What a nanobody needs to hold a PIN domain: one design, swap by swap

The target is a PIN domain nuclease, a toxin-antitoxin system component from the Bacteroidota/Chlorobiota group.

Target sequence: MPFLLDTHTFIWFINGDPNLPKGVIKEIQSLKNQCFISIASIWEIAIKSKLGKLSFSGGFDKLEEFLTENQIEILPITFNHIQTLNELDFQHRDPFDRILIAQGISEKITILTMDQNFKLYNVTVLW

Starting nanobody, numbered straight along the chain shown: EVQLVESGGGVVQPGGSLRLSCVASRIKFSILVMAWYRQTPGNQRDWLATINIFDDTSYADSVKGRFTVSRDNAKNTVYLQMNSLRPEDTALYYCRDERLGYWGQGTLVTVSS

The two are predicted to dock like this:
């Protein structure tokens, strides 16, 4: 099953944060599932890391190697994703969350997120 | 279901060395946080060492400087290199998936003259 990790879920996973539920960890670690991270989440990580608002294990330089070795695919932003984003109700202000929601809708992919605001939209979430 | 299998245990003289192996199967190995524990009869399992997904390592004070944890993602294997072994290192040694709490079956290490 394909899953799109939101930015916090991904960071909690690589940092070993206890806030990540065992049910979510099981899905990420399972051979049955393919995990994706949005290029938007990589961009958000770069911004927050530079601002000192985010720390994560291994540092940014090792992130691409980690993704490749673990077959976590980077989901690029397409024009179709932007069309879906443009149609979203403006109920949520975080631009990174909004593009993830648009990608989840457009690709029909389940998002691994604790954020209840994602449920306001026509996207499947798991937590 | 995930399977962890330890090997490399045996009998060794004090001051000797052993390398333990733990092979993981039916799971994405390279994203695991792996740890080594040991247990003597009648006691709880004691944590020894952990290696995270970026190969950062940590050790219990009792083994720091003598034991080294490492991993080989191509072989789905985590290792424990044990040097300068002492009789008190005699135990059943386990590897563990730290995130989900899966255990191997254990491999016995005996340090005796």
């Amino acid at each position: 099953m394909p899953f799109l990790l939101d930015t916090h879920t991904f960071i909690w996973f690589i940092n070993g944060d206890p806030n990540l539920p065992k049910g979510v960890i099981k899905e990420i670690q399972s051979l049955k599932n393919q995990c994706f991270i949005s290029i938007a989440s990589i961009w958000e990580i770069a911004i927050k890391s530079k601002l000192g608002k985010l720390s994560f294990s291994g540092g940014f330089d090792k992130l691409e190697e980690f993704l490749t070795e673990n077959q976590i695919e980077i989901l690029p932003i397409t024009f179709n994703h932007i069309q879906t984003l443009n149609e979203l109700d403006f109920q949520h202000r975080d631009p990174f969350d909004r593009i993830l929601i648009a990608q989840g809708i457009s690709e029909k992919i389940t998002i691994l997120t604790m954020d209840q605001n994602f449920k306001l939209y026509n996207v499947t979430v798991l937590w | 279901e995930v399977q962890l299998v330890e090997s490399g245990g045996g009998v060794v003289q004090p001051g000797g060395s052993l390398r333990l192996s733990c092979v993981a199967s039916r799971i994405k190995f390279s994203i695991l946080v792996m740890a080594w524990y040991r247990q003597t009869p009648g006691n709880q399992r004691d944590w020894l060492a952990t290696i995270n997904i970026f190969d950062d390592t940590s050790y219990a004070d009792s083994v720091k400087g003598r034991f080294t944890v490492s991993r080989d993602n191509a072989k789905n294997t985590v290792y424990l290199q044990m040097n300068s072994l002492r009789p008190e290192d005699t135990a059943l040694y386990y590897c563990r998936d730290e995130r989900l709490g899966y255990w191997g079956q254990g491999t016995l290490v005996t340090v005796s003259s």

Every structure and every outcome below is a computer prediction; nothing here has been measured in an assay.

Q: Ser30 sits in CDR1 of the nanobody, where its side chain hydrogen-bonds to Asn70 of the target. The swap is S30N. Does this variant represent a predicted improvement in binding to the target?

A: Yes, a plain improvement by prediction, so Asn30 is carried forward in the new incumbent. The side chain at position 30 now hydrogen-bonds to the backbone of the target's Glu69 instead of to Asn70. Nearby, Ile31 of the binder loses its contact with the target's Phe66. A likely reason for the gain is that asparagine is longer than serine and, with its amide group, still polar enough to bond at this edge of the target.

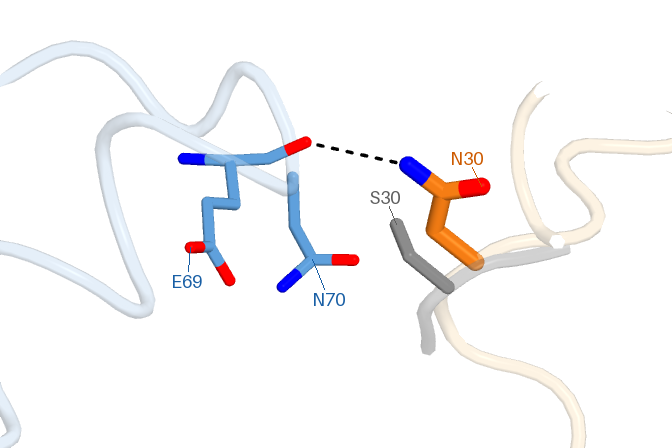
S30N in close-up, with the old side chain in gray, the new one in orange and the target's Glu69 and Asn70 in blue. Here and below, any dashes link polar atoms that lie close in one sampled model; the description keeps to bonds found in a majority of the models.

Q: Asp97 is in CDR3, and its side chain hydrogen-bonds to the target's Gln29, a helix residue. The swap is D97E, which keeps the negative charge and adds one carbon of length. What does it do to the predicted strength of the complex?

A: It strengthens it, and by a large margin in the prediction. Glu97 joins Asn30 in the incumbent. The hydrogen bond to Gln29 is still there, so the direct contact looks much as before. The visible changes are in other parts of the binder: Ile31 is back against Phe66, Phe54 reaches Lys62, and Asp56 forms a salt bridge with Lys62. The longer side chain may let the binder settle slightly differently, but the contacts don't prove it.

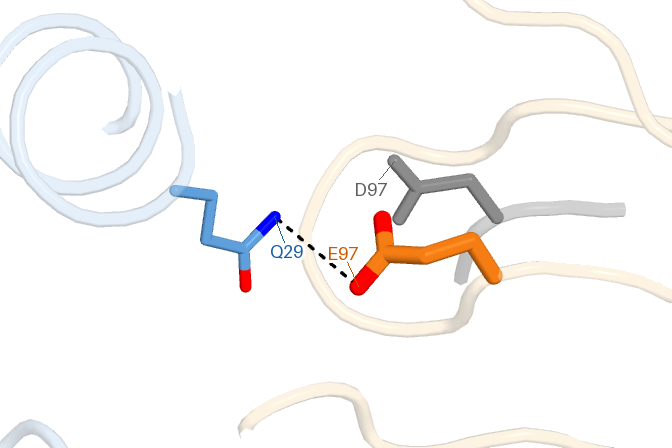
D97E in close-up, with the target's Gln29.

Q: Arg26 lies at the start of CDR1 and only grazes the target's Leu31. The swap is R26N, trading a long, positively charged side chain for a short, neutral one. Is it tolerated without loss of predicted affinity?

A: Yes, tolerated, with predicted affinity about unchanged. The incumbent stays as it is, with Arg26. Asn26 grazes Leu31 just as arginine does. The likely reading is that this position lies at the rim of the interface, where neither charge nor length counts for much.

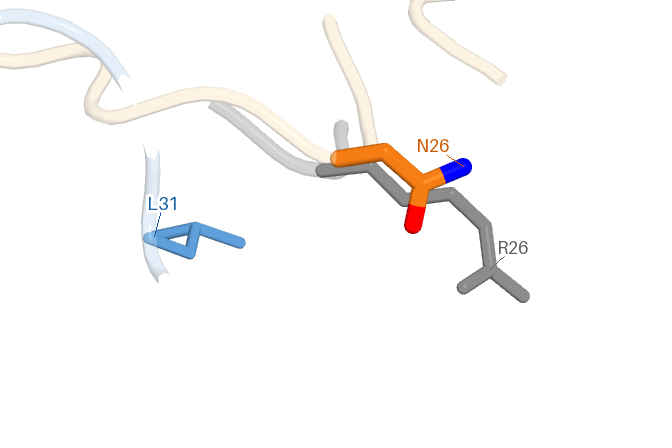
R26N in close-up, with the target's Leu31.

Q: Ile53, in CDR2, rests its greasy side chain against Ile14 and Phe66 of the target. The swap is I53P, to a smaller and more rigid residue. If this variant were made, would it be expected to lose grip on the target?

A: No, its predicted grip stays about the same, and the incumbent keeps Ile53. Pro53 still touches Phe66 but no longer Ile14. Elsewhere, the backbone of Ile31 gains a hydrogen bond to Asn70, while the salt bridge between the binder's Asp56 and the target's Lys62 disappears. Proline is still nonpolar, which probably helps it stand in here, and the gains and losses seem to cancel.

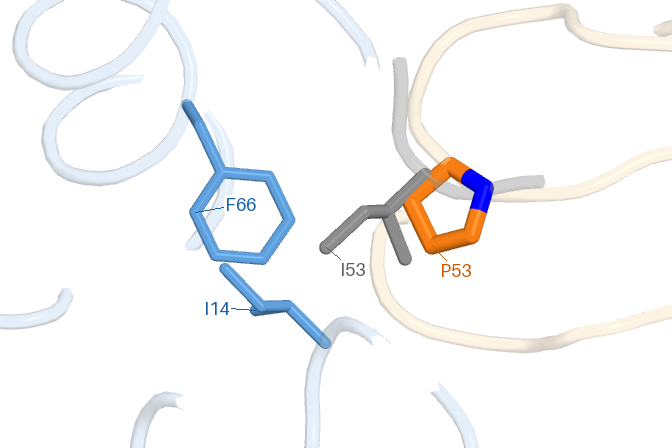
I53P in close-up, with the target's Ile14 and Phe66.

Q: Two swaps are made together, L32Y + Y102E. Leu32, in CDR1, lies against the target's Gln29; Tyr102, in CDR3, only brushes Lys26. Could you give me your best estimate of whether the pair strengthens, weakens or preserves binding to the target?

A: It weakens binding severely, by this estimate, and neither swap is kept. The model can't place this variant on the target with any certainty, so no new contacts can be read. Tyrosine is bulkier and more polar than leucine, which may be part of the problem, but with both positions changed at once the loss can't be assigned to either.

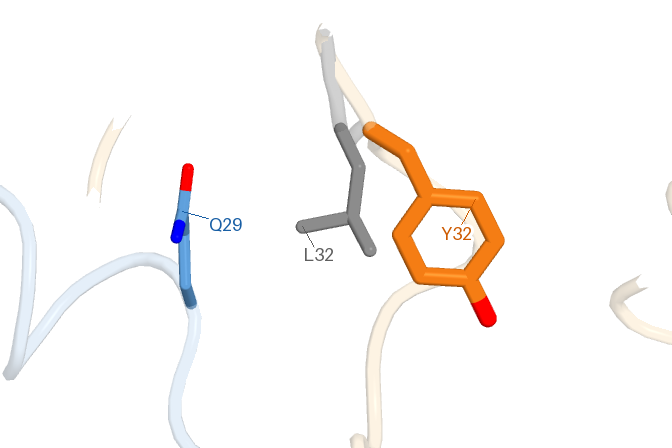
L32Y in close-up, laid onto the earlier design's pose, with the target's Gln29.

Q: Arg26 comes up again, still only grazing Leu31 of the target. This time the swap is R26Y, to a large aromatic residue. Does this variant lose predicted affinity for the target?

A: No, predicted affinity is about the same, and the incumbent again keeps Arg26. Tyr26 has the same slight touch on Leu31. An aromatic ring seems to find nothing more to hold here than arginine or asparagine does, which fits a position at the edge of the contact.

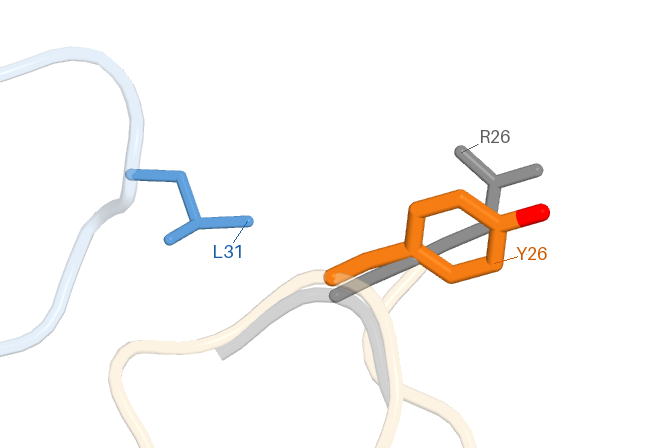
R26Y in close-up, with the target's Leu31.

Q: The next pair is K28R + R99I. Lys28, in CDR1, is richly connected: its side chain hydrogen-bonds to the backbone of Ile28 and Asn33, its backbone bonds with that of Gln29, and it lies against Gln29, Ser30 and Leu31. Arg99, in CDR3, hydrogen-bonds to the backbone of Phe13 and to Gln29, and rests on Phe13 and Ile25. Does this variant represent a predicted improvement in binding?

A: No, a severe regression by prediction, and both original residues stay. The complex is no longer modelled with confidence, so the new contacts are unknown. Isoleucine has no charge and no side-chain group that can hydrogen-bond, so it couldn't replace what Arg99 does. That may explain much of the loss, though the share due to K28R remains open.

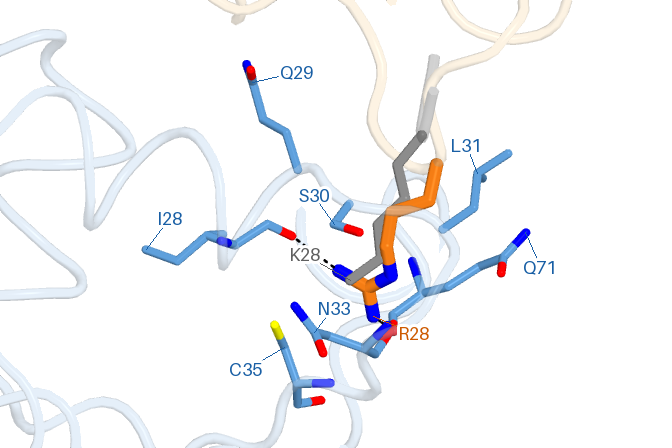
K28R in close-up, with the target residues around it, including Gln29, Ser30, Leu31 and Asn33.

Q: Another CDR1 pair is I31V + V33I. Ile31 touches Phe13, Ile28, Gln29, Phe66 and Gln71 of the target, while Val33 has no steady contact with it. What does this double swap do to the predicted strength of the complex?

A: It strengthens it, a plain gain in the prediction. Val31 and Ile33 both enter the incumbent, alongside Asn30 and Glu97. Val31 keeps all its predecessor's neighbors except Ile28, and Ile33 now grazes Gly16. Both positions stay greasy, with a little bulk removed from one and added to the other. The contacts change too little to explain the gain, and the two swaps were not tested apart.

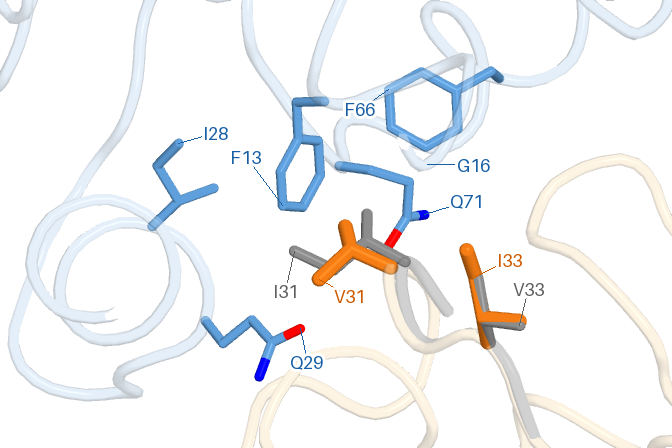
I31V + V33I in close-up, with target residues including Phe13, Gly16, Gln29 and Phe66.

Q: Phe54, in CDR2, lies against Ile14, Ser57, Gly58, Lys62 and Phe66, and its backbone hydrogen-bonds to Lys62. Tyr102 still brushes Lys26. The swaps are F54H + Y102W. Are they tolerated without loss of predicted affinity?

A: No, much predicted affinity is lost, and the incumbent stands. His54 hydrogen-bonds to the backbone of Ile14 but keeps only Ser57 and Phe66 as packing partners, and Trp102 has no steady contact. Val31 also leaves Phe66, and the salt bridge from Asp56 to Lys62 is gone. Histidine is smaller and more polar than phenylalanine, so it probably fills this greasy patch less well, though Y102W may contribute.

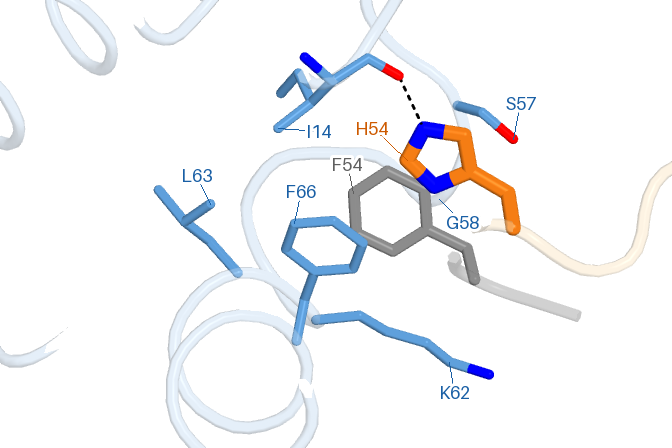
F54H in close-up, with target residues including Ile14, Ser57, Lys62 and Phe66.

Q: Ile27, in CDR1, rests against the target's Gln29. The swap is I27H. If this variant were made, would it be expected to lose grip on the target?

A: Yes, its predicted grip would loosen greatly, so Ile27 stays. His27 still lies against Gln29 and even adds a hydrogen bond to it. Farther away, though, Val31 loses Phe66, Phe54 loses Lys62, and Asp56 loses its salt bridge with Lys62. One polar bond apparently doesn't repay the loss of a greasy side chain at this spot.

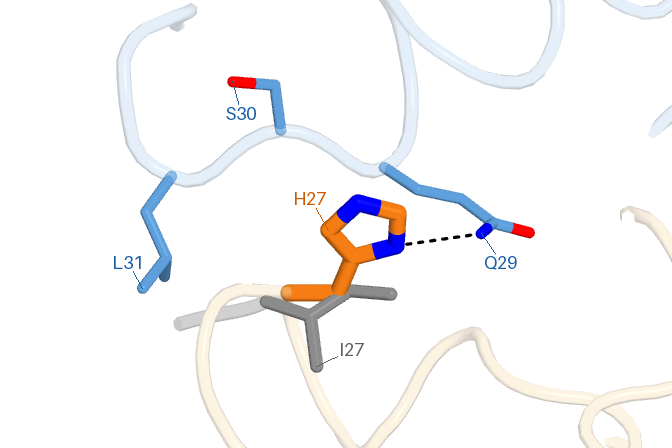
I27H in close-up, with the target's Gln29, Ser30 and Leu31.

Q: Leu100, near the tip of CDR3, sits among Lys22, Ile25 and Lys26 on a target helix. The swap is L100H. Could you give me your best estimate of whether it strengthens, weakens or preserves binding?

A: It weakens binding severely, by this estimate, and Leu100 is retained. The model no longer settles on a reliable placement, so there are no new contacts to describe. Histidine is more polar than leucine, and probably a poorer partner for Ile25 and the carbon chains of the two lysines.

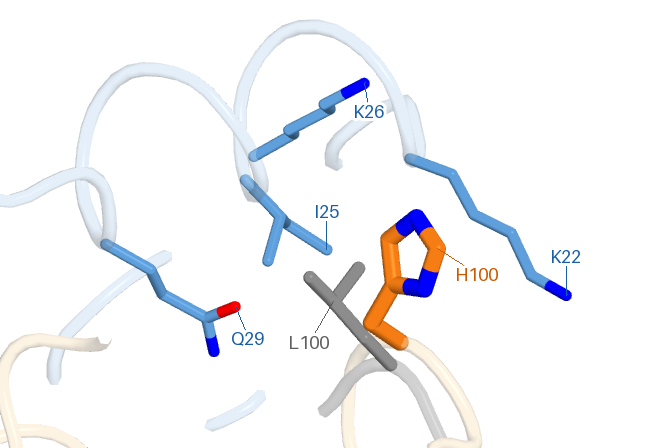
L100H in close-up, with the target's Lys22, Ile25, Lys26 and Gln29.

Q: Phe54 is changed again, this time by itself. Its ring still lies among Ile14, Ser57, Gly58, Lys62 and Phe66, with its backbone bonded to Lys62. The swap is F54D. Does this variant lose predicted affinity for the target?

A: Yes, a great deal is lost by prediction, and Phe54 remains in the incumbent. The binder's position becomes uncertain, so its contacts can't be read. Aspartate is small and charged. Lys62 nearby might seem to welcome it, but that evidently doesn't make up for losing an aromatic ring beside Ile14 and Phe66.

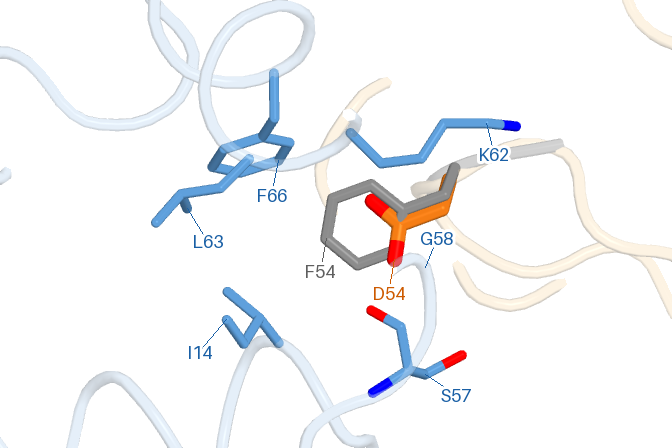
F54D in close-up, laid onto the earlier design's pose, with target residues including Ile14, Ser57, Lys62 and Phe66.

Q: Back at CDR2, Ile53 still rests on the target's Ile14 and Phe66. The swap is I53Y, which adds a ring and a hydroxyl group. Does this variant represent a predicted improvement in binding?

A: No, a severe regression by prediction; Ile53 stays. On paper Tyr53 does well: it keeps both neighbors and hydrogen-bonds to the backbone of Phe13 and Ile14, while Glu97 bonds to Gln29. Yet Val31 loses Phe66, Phe54 loses Lys62, and Asp56 loses a hydrogen bond to Ser57. The larger side chain may be crowding its neighbors out of place.

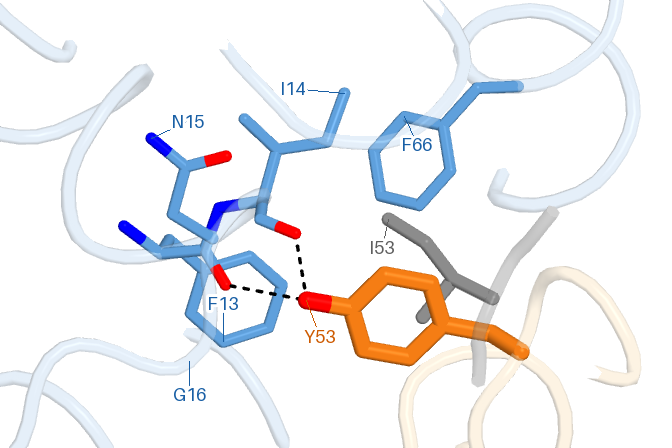
I53Y in close-up, with target residues including Phe13, Ile14 and Phe66.

Q: The next pair is I27H + R99Y. Ile27 lies against Gln29; Arg99 hydrogen-bonds to Gln29 and to the backbone of Phe13, and rests on Phe13 and Ile25. What does this double swap do to the predicted strength of the complex?

A: It weakens it severely in the prediction, and neither swap is adopted. No trustworthy placement emerges, so the new contacts are unknown. I27H is already predicted to be very harmful alone, which could account for the result. Tyrosine also lacks arginine's positive charge, but its own effect can't be separated here.

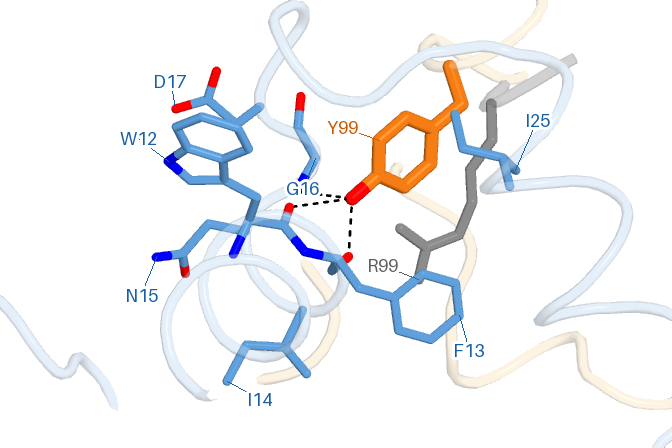
R99Y in close-up, with target residues including Phe13, Ile14 and Ile25.

Q: Arg99 is now changed alone, with the same bonds to Gln29 and the backbone of Phe13 and the same packing on Phe13 and Ile25 at stake. The swap is R99G. Is it tolerated without loss of predicted affinity?

A: No, predicted affinity falls sharply, and Arg99 stays. Gly99 merely skims Lys22, Ile25 and Gln29. Glu97 bonds to Gln29 and Leu100 moves against it, but these don't compensate. Glycine has no side chain, so arginine's charge, reach and hydrogen bonds all vanish together, which is the likely cause.

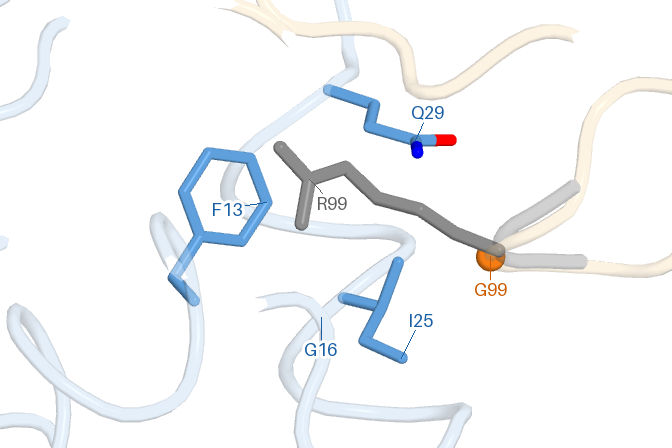
R99G in close-up, with the target's Phe13, Gly16, Ile25 and Gln29.

Q: L32Y returns, now without a partner. Leu32 lies against the target's Gln29. If this variant were made, would it be expected to lose grip on the target?

A: Yes, its predicted grip would loosen greatly, and the incumbent keeps Leu32. Again the model finds no placement it can trust. So this swap is enough for a severe loss without Y102E, whose own effect stays unknown. Tyrosine's extra bulk and its hydroxyl group probably suit this spot poorly.

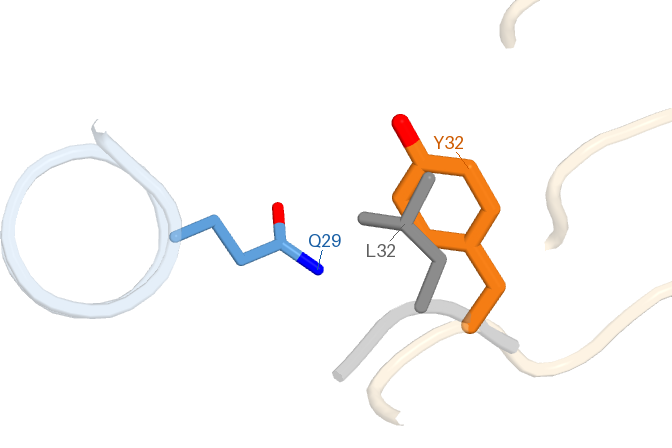
L32Y in close-up, with the target's Gln29.

The best design overall is therefore the incumbent carrying S30N, D97E, I31V and V33I, predicted to bind far better than the starting nanobody.

Best design: EVQLVESGGGVVQPGGSLRLSCVASRIKFNVLIMAWYRQTPGNQRDWLATINIFDDTSYADSVKGRFTVSRDNAKNTVYLQMNSLRPEDTALYYCREERLGYWGQGTLVTVSS

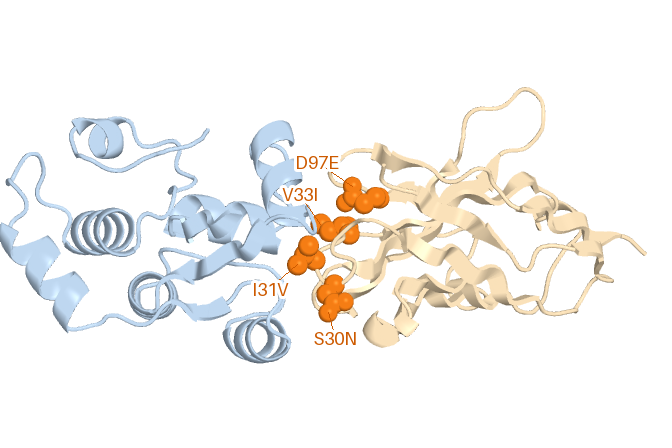
The whole complex, with the target in pale blue, the binder in pale orange and the side chains that differ from the start as orange spheres.

What does this target want from a binder? The predictions favor greasy side chains at several points. In CDR1, Ile27 and Leu32 rest on Gln29, and histidine at 27 or tyrosine at 32 is predicted to be very costly. In CDR2, Phe54 covers the patch around Ile14 and Phe66; aspartate fails there alone, and histidine fails alongside another swap. Position 53 accepts isoleucine or proline, but not the larger tyrosine. In CDR3, Leu100 suits the stretch around Ile25, and histidine does not.

Polar and charged groups matter at particular places. Arg99 looks essential: removing its side chain is severely harmful, and isoleucine and tyrosine fail in company with other swaps. Asparagine is favored over serine at 30, and glutamate strongly over aspartate at 97, although the contacts don't fully explain that preference. Lys28 is well connected, but its replacement was tried only in a pair, so its importance is likely rather than shown. The pairing of valine at 31 with isoleucine at 33 is favored as a unit.

Position 26 is forgiving, and position 102 remains unresolved. The general caution is that an added hydrogen bond is no guarantee of tighter predicted binding: histidine at 27 and tyrosine at 53 both gain one, and both fare much worse as neighboring contacts fall away.